# Tuning a nanobody against a bacterial DUF1499 protein

The target, a bacterial DUF1499 domain-containing protein: MIFSGTRPDNLGVNNGKLAACPKSPNCVSSQSPSSDETHFIQPLKYTSTTEKALNDLKNVIQSEDRTKIINESSDYVYAEFKSALMGYVDDVEFYLDSTTNTIHVRSASRLGQSDLGVNRKRIETIRTKFNQIQGS

The starting binder, a nanobody: QVQLVESGGGLVQPGGSLRLSCAASRSLNSDTGAGWYRQAPGKERESVASHILGGITWYADSVKGRFTISRDNAKNTVYLQMNSLKPEDTAVYYCTTVDLNTRGFSWGQGTQVTVSS

This is the structural model for those sequences.
Amino acid sequence: MIFSGTRPDNLGVNNGKLAACPKSPNCVSSQSPSSDETHFIQPLKYTSTTEKALNDLKNVIQSEDRTKIINESSDYVYAEFKSALMGYVDDVEFYLDSTTNTIHVRSASRLGQSDLGVNRKRIETIRTKFNQIQGS
Amino acid sequence: QVQLVESGGGLVQPGGSLRLSCAASRSLNSDTGAGWYRQAPGKERESVASHILGGITWYADSVKGRFTISRDNAKNTVYLQMNSLKPEDTAVYYCTTVDLNTRGFSWGQGTQVTVSS
Repeated sequence: MIFSGTRPDNLGVNNGKLAACPKSPNCVSSQSPSSDETHFIQPLKYTSTTEKALNDLKNVIQSEDRTKIINESSDYVYAEFKSALMGYVDDVEFYLDSTTNTIHVRSASRLGQSDLGVNRKRIETIRTKFNQIQGS
Repeated sequence: QVQLVESGGGLVQPGGSLRLSCAASRSLNSDTGAGWYRQAPGKERESVASHILGGITWYADSVKGRFTISRDNAKNTVYLQMNSLKPEDTAVYYCTTVDLNTRGFSWGQGTQVTVSS
């Protein structure tokens, strides 16, 4: 049985910004105020060229179970992450800002109110793997 | 699979307190998210409190400042301390956990909390 929900219509980058998180706690964003501990998460940082960082990021995303990259460009990646059992879908976006070598992130569930920390764990797992690749 | 058993519900007067407990059949660890939901008659289930990765807690606005989620990993137990109870807190309260790596959710059968004079 699949609880996939509907793909949101607010995906993408608008004036350097990913969409804000909703009030529900099943969303993290690096562009949330740092005082909003429910929604805030640190961005990723890179030391390589933006092109290499993008490729490294895509490799990390593709190494994760049940993922699909939906859209990508030179500075943006959008991927869907699906749960193993019930087919819940989380929408994960990455915006690479080459002026600060920063990857802004947003990870949000389509359904429910609380994800009990799933979206935060996902971004921290991605950060760890990405940093390992970048750490050369 | 984690089995969850809630206890501690009951009838209480407005302004009173209750402490809900949720016993888990397997060890809770840093890869386990935990939370409490409630469902009042004729209403949808709503999230009440979450205890998530890094020790971060979240509370619904309707309970913030009155309810406290905690857990005791040595006892494999999650708690909800409910203070300053109101009639609108009347509901069945469900404990839930998630395996943060698989997104596998577990739910208890619930415990009734009734707040009335």

Residues are numbered sequentially along each chain, not by an antibody scheme. All structures and outcomes here come from a computational model and are plausible but untested.

The site centers on a target loop, Gln113 to Gly117, and the following helix, which carries Val118, Arg120, Lys121 and Arg122. The nanobody meets it with both its CDR loops and its framework. Each mutant is compared with the reference, the best design so far.

## CDR1 and CDR2

What happens when the binder's Gly33, a CDR1 residue grazing the target's Leu116, changes to Asn?

Prediction: Computed binding holds about steady, and the reference stays. Asn33 rests against Leu116 and hydrogen-bonds to its backbone, but the binder's Leu100 loses touch with the target's Gly117, and its Arg103 with Ser83. These changes may cancel out.

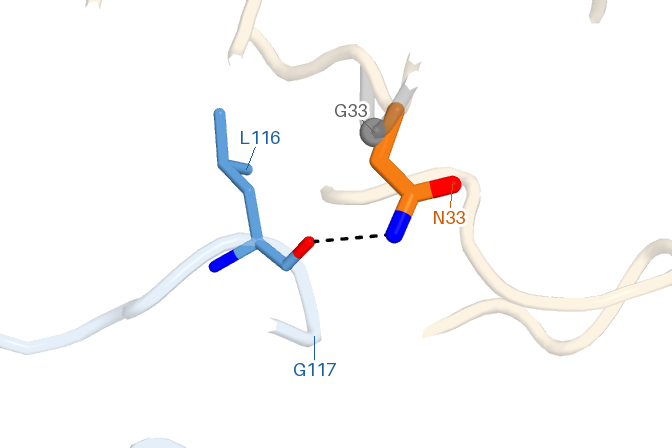
Gly33 to Asn beside Leu116 and Gly117, with the old side chain gray, the new one orange and target residues blue. Throughout, dashed lines are the polar contacts of just the one model drawn; the text goes by what most predictions agree on, which may be fewer bonds.

The binder's Ile56, in CDR2, leans on the target's Arg120. What does Ile56 to Asn do?

Prediction: A large predicted loss, with no reliable placement of the nanobody. Arginine has a hydrocarbon stem below its charged tip, which isoleucine probably covers better than a polar amide can.

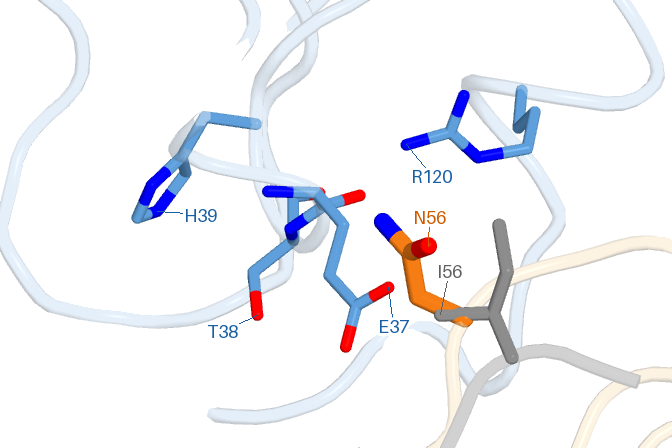
Ile56 to Asn, laid onto the reference pose, near the target's Glu37, Thr38, His39 and Arg120.

Gly35 in the binder's CDR1 just brushes the target's Leu116. How does Gly35 to Ser fare?

Prediction: The mutant underperforms badly in silico, and its docking becomes uncertain. Even a small side chain may crowd the space that receives Leu116.

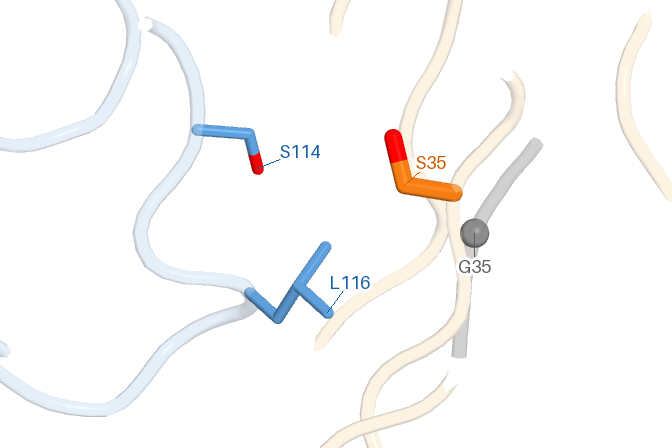
Gly35 to Ser near the target's Ser114 and Leu116.

What about Leu53 to Ser, at a binder CDR2 position in only faint contact with the target's Arg120?

Prediction: Computed binding goes down sharply, and no dependable complex emerges. So light a contact hardly explains this, though leucine may shelter the edge of the interface or support CDR2.

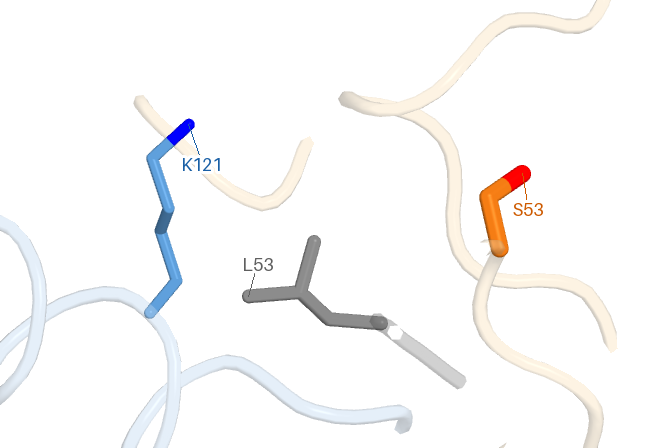
Leu53 to Ser, laid onto the reference pose, near the target's Lys121.

How does Gly35 to Ile play out, where the binder's glycine skims the target's Leu116?

Prediction: It is predicted to diminish binding greatly, leaving the pose unresolved. Isoleucine suits leucine chemically, so the likelier problem is space.

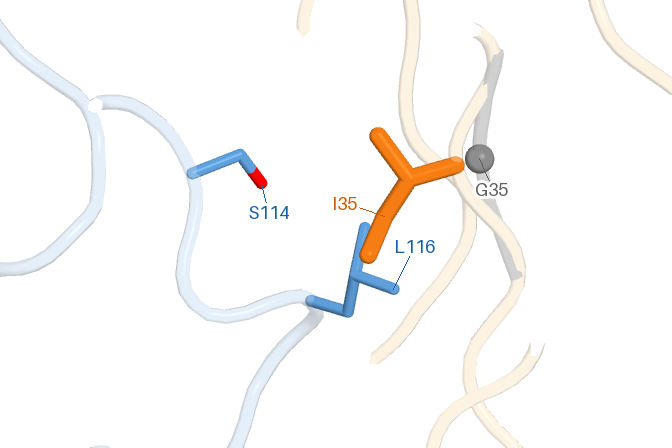
Gly35 to Ile, laid onto the reference pose, near the target's Ser114 and Leu116.

## CDR3 and the contacts around the helix

The binder's Gly104, in CDR3, has no lasting contact with the target. What follows from Gly104 to Val?

Prediction: A predicted gain, and this mutant becomes the reference. Val104 also stays clear of the target, but the binder's Ser47 adds a hydrogen bond to Gln113 and its Leu53 settles against Arg120. The effect seems indirect, perhaps because valine restricts a flexible loop.

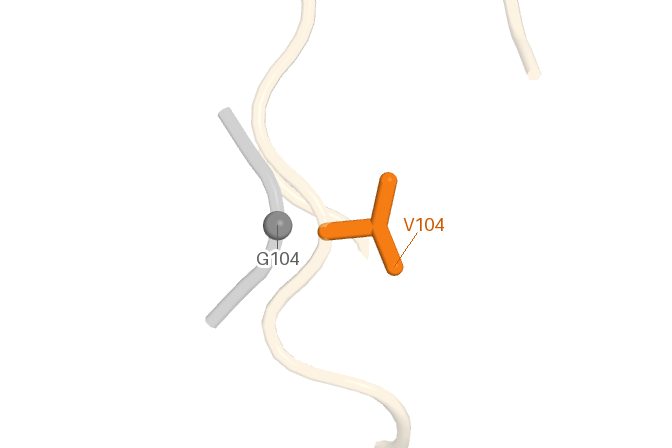
Gly104 to Val, with no target residue close enough to draw.

In this reference, the binder's Ile56 lies against the target's Glu37 and Arg120. What comes of Ile56 to Gly?

Prediction: Computed binding goes down. Gly56 keeps no consistent hold on the target, which supports the idea that isoleucine's nonpolar surface is useful here.

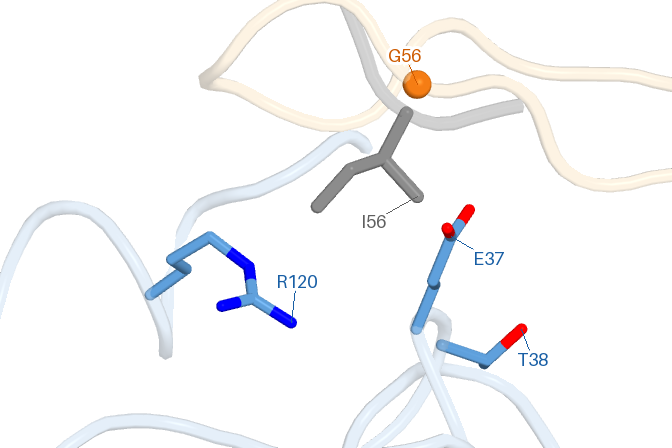
Gly in place of Ile56, near the target's Glu37, Thr38 and Arg120.

And Gly35 to Thr, replacing the binder glycine that grazes the target's Leu116?

Prediction: A steep predicted loss, with no trustworthy binding geometry. Polar and nonpolar replacements have both fared poorly, pointing to size as the likely cause.

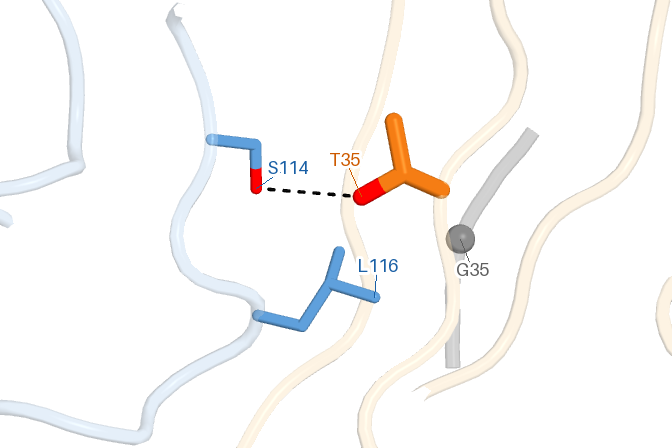
Gly35 to Thr near the target's Ser114 and Leu116.

Leu100 in the binder's CDR3 covers the target's Gly117, Val118 and Lys121. What is the effect of Leu100 to Ile?

Prediction: The mutant underperforms by a wide margin in silico. Ile100 keeps Val118 and Lys121 but loses Gly117. Elsewhere, the binder's Ile52 gains contact with Leu116, while Ser47 loses hydrogen bonds to Gln113 and the Ser114 backbone, and Leu53 leaves Arg120. Branching closer to the backbone probably fits the start of the helix less well and shifts the nanobody.

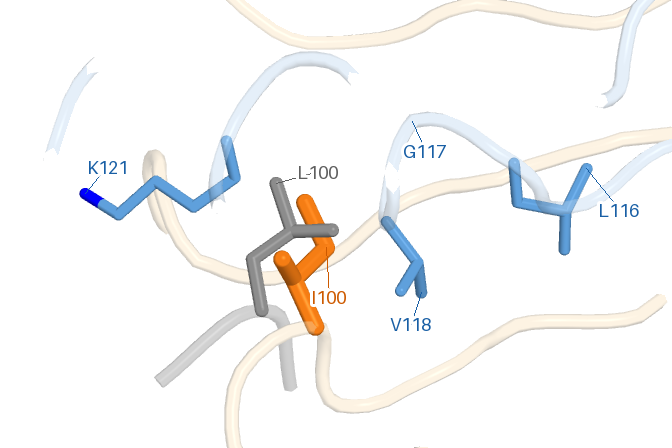
Leu100 to Ile beside the target's Leu116, Gly117, Val118 and Lys121.

## Around the target's Leu116 and Arg120

What does Thr96 to Ile do, given that this binder CDR3 threonine sits against the target's Leu116?

Prediction: It is predicted to diminish binding. Ile96 still meets Leu116, but the binder's Leu53 parts from Arg120 and Lys121. Extra bulk here may nudge CDR2 away from the helix.

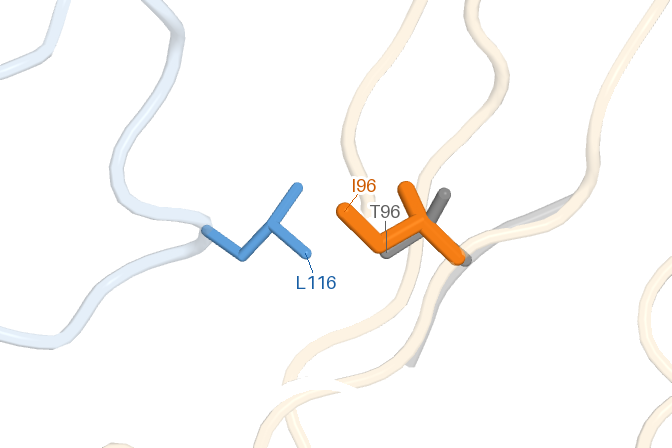
Thr96 to Ile beside the target's Leu116.

How does Ile56 to His compare, at the binder position touching the target's Glu37 and Arg120?

Prediction: A predicted loss. His56 only skims those residues, and the binder's Ser47 drops a hydrogen bond to Gln113, although Ile52 gains contact with Leu116. A flat, polar ring seems a poor stand-in for an aliphatic side chain.

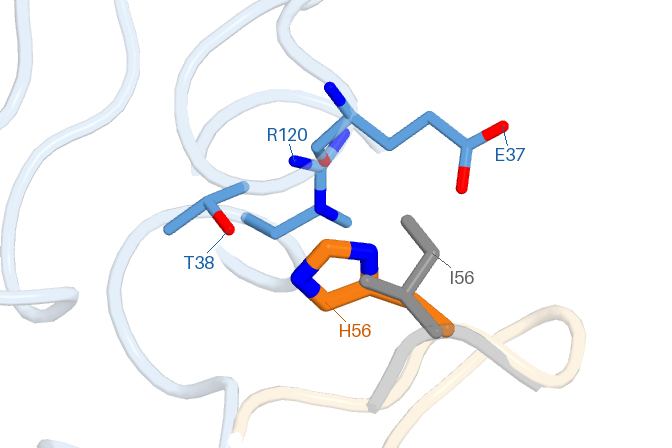
Ile56 to His near the target's Glu37, Thr38 and Arg120.

The binder's Val98, in CDR3, nestles against the target's Leu116 and Val118. What happens with Val98 to Ile?

Prediction: Computed binding goes down. Ile98 keeps both partners and the binder's Ile52 reaches Leu116, but Leu53 comes away from Arg120 and Lys121. As at position 96, a larger residue may disturb an already close fit.

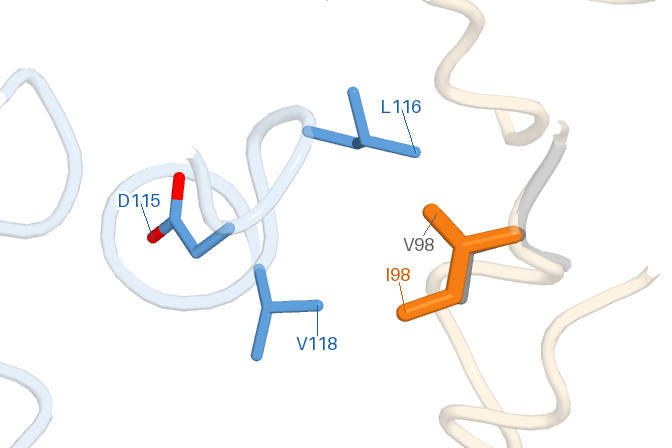
Val98 to Ile beside the target's Asp115, Leu116 and Val118.

What about Ala34 to Leu, at a binder CDR1 position with marginal contact to the target's Leu116?

Prediction: A large predicted loss, and the model cannot settle on a complex. This side chain probably points into the nanobody's core, where leucine could distort the fold.

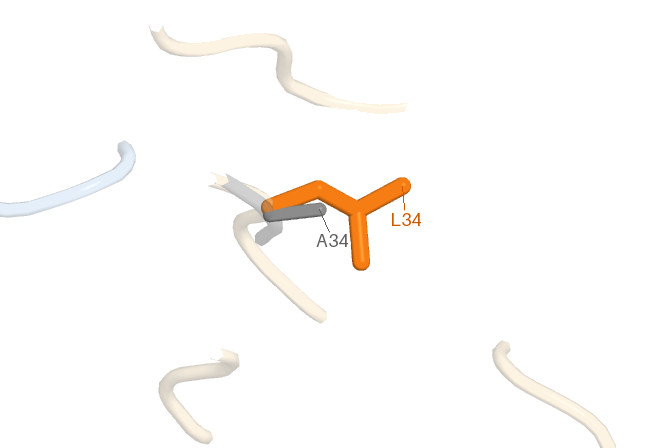
Ala34 to Leu, laid onto the reference pose, with no target residue close enough to draw.

## The helix face and the loop beside it

Arg103 in the binder's CDR3 forms a salt bridge with the target's Asp90 and touches Val118, but lies near the like-charged Arg122. How does Arg103 to Tyr fare?

Prediction: It outperforms in silico and becomes the reference. Tyr103 keeps the Val118 contact, while the binder's Phe105 gains Val118 and Ile52 gains Leu116. Ser47 gives up a hydrogen bond to Gln113, and Ile56 leaves Glu37. Relief from charge repulsion, plus an aromatic ring against Val118, plausibly outweighs the lost salt bridge.

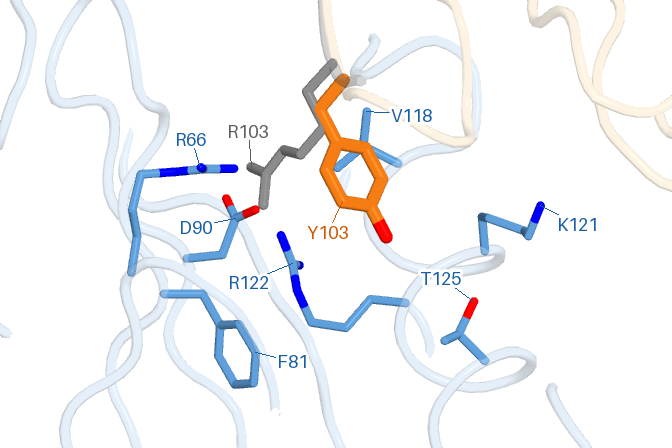
Arg103 to Tyr among the target's Arg66, Phe81, Asp90, Val118, Lys121, Arg122 and Thr125.

What does Gly35 to Ala do, adding a methyl group where the binder lightly brushes the target's Leu116?

Prediction: The substitution is predicted to diminish binding, though Ala35 and the binder's Tyr37 both now press against Leu116. The penalty is milder than with Ser, Thr or Ile, consistent with a space too tight for any side chain tried.

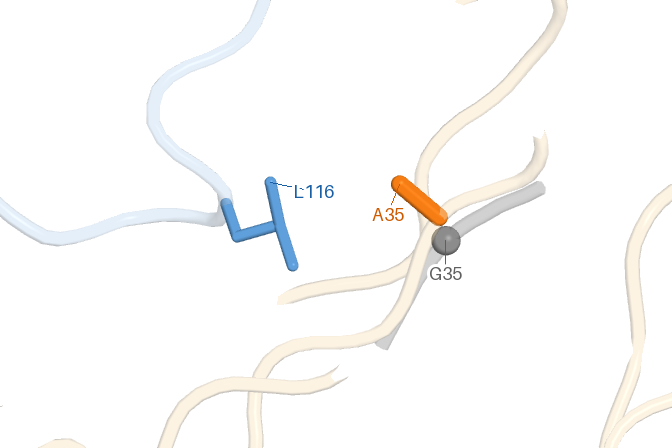
Gly35 to Ala beside the target's Leu116.

## The whole interface

The best design carries Gly104 to Val and Arg103 to Tyr. It far outperforms the start in silico, and the model has moderate confidence in its interface.

Its sequence: QVQLVESGGGLVQPGGSLRLSCAASRSLNSDTGAGWYRQAPGKERESVASHILGGITWYADSVKGRFTISRDNAKNTVYLQMNSLKPEDTAVYYCTTVDLNTYVFSWGQGTQVTVSS

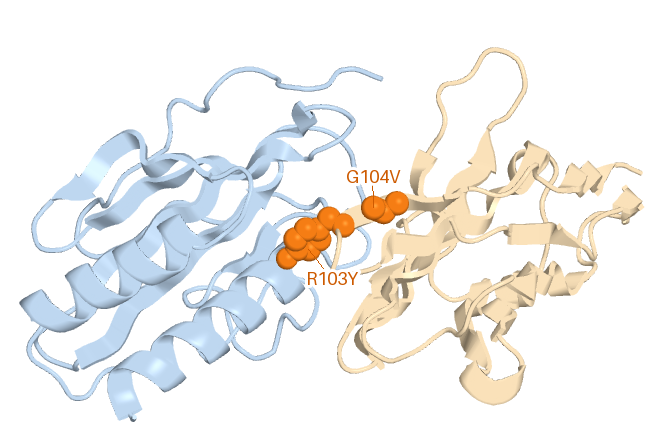
The final complex, with the target pale blue, the binder pale orange and side chains that differ from the start as orange spheres.

The predictions favor a snug, largely nonpolar surface around the target's Leu116, Gly117 and Val118, supplied by the binder's Ile52, Thr96, Val98, Leu100, Tyr103 and Phe105. Aliphatic side chains at binder positions 53 and 56 suit the stem of Arg120. Position 103, near the target's Arg122, does better with a neutral aromatic than with arginine, and valine at 104 appears to help indirectly.

Polar contacts complete the modelled interface, though no substitution tests them. The binder's Asp31 and Asn101 engage Lys121, Asp61 pairs with Lys23, and Tyr37, Ser47 and Ser50 hydrogen-bond to the Gln113–Ser114 stretch. Nearby, the binder's Trp58 rests on Pro25.

The predictions argue against any side chain at binder position 35, extra bulk at 34, 96 or 98, polar replacements at 53 or 56, and the loss of leucine's particular shape at 100. For this target, they favor an exact fit around Leu116 over simply adding contact.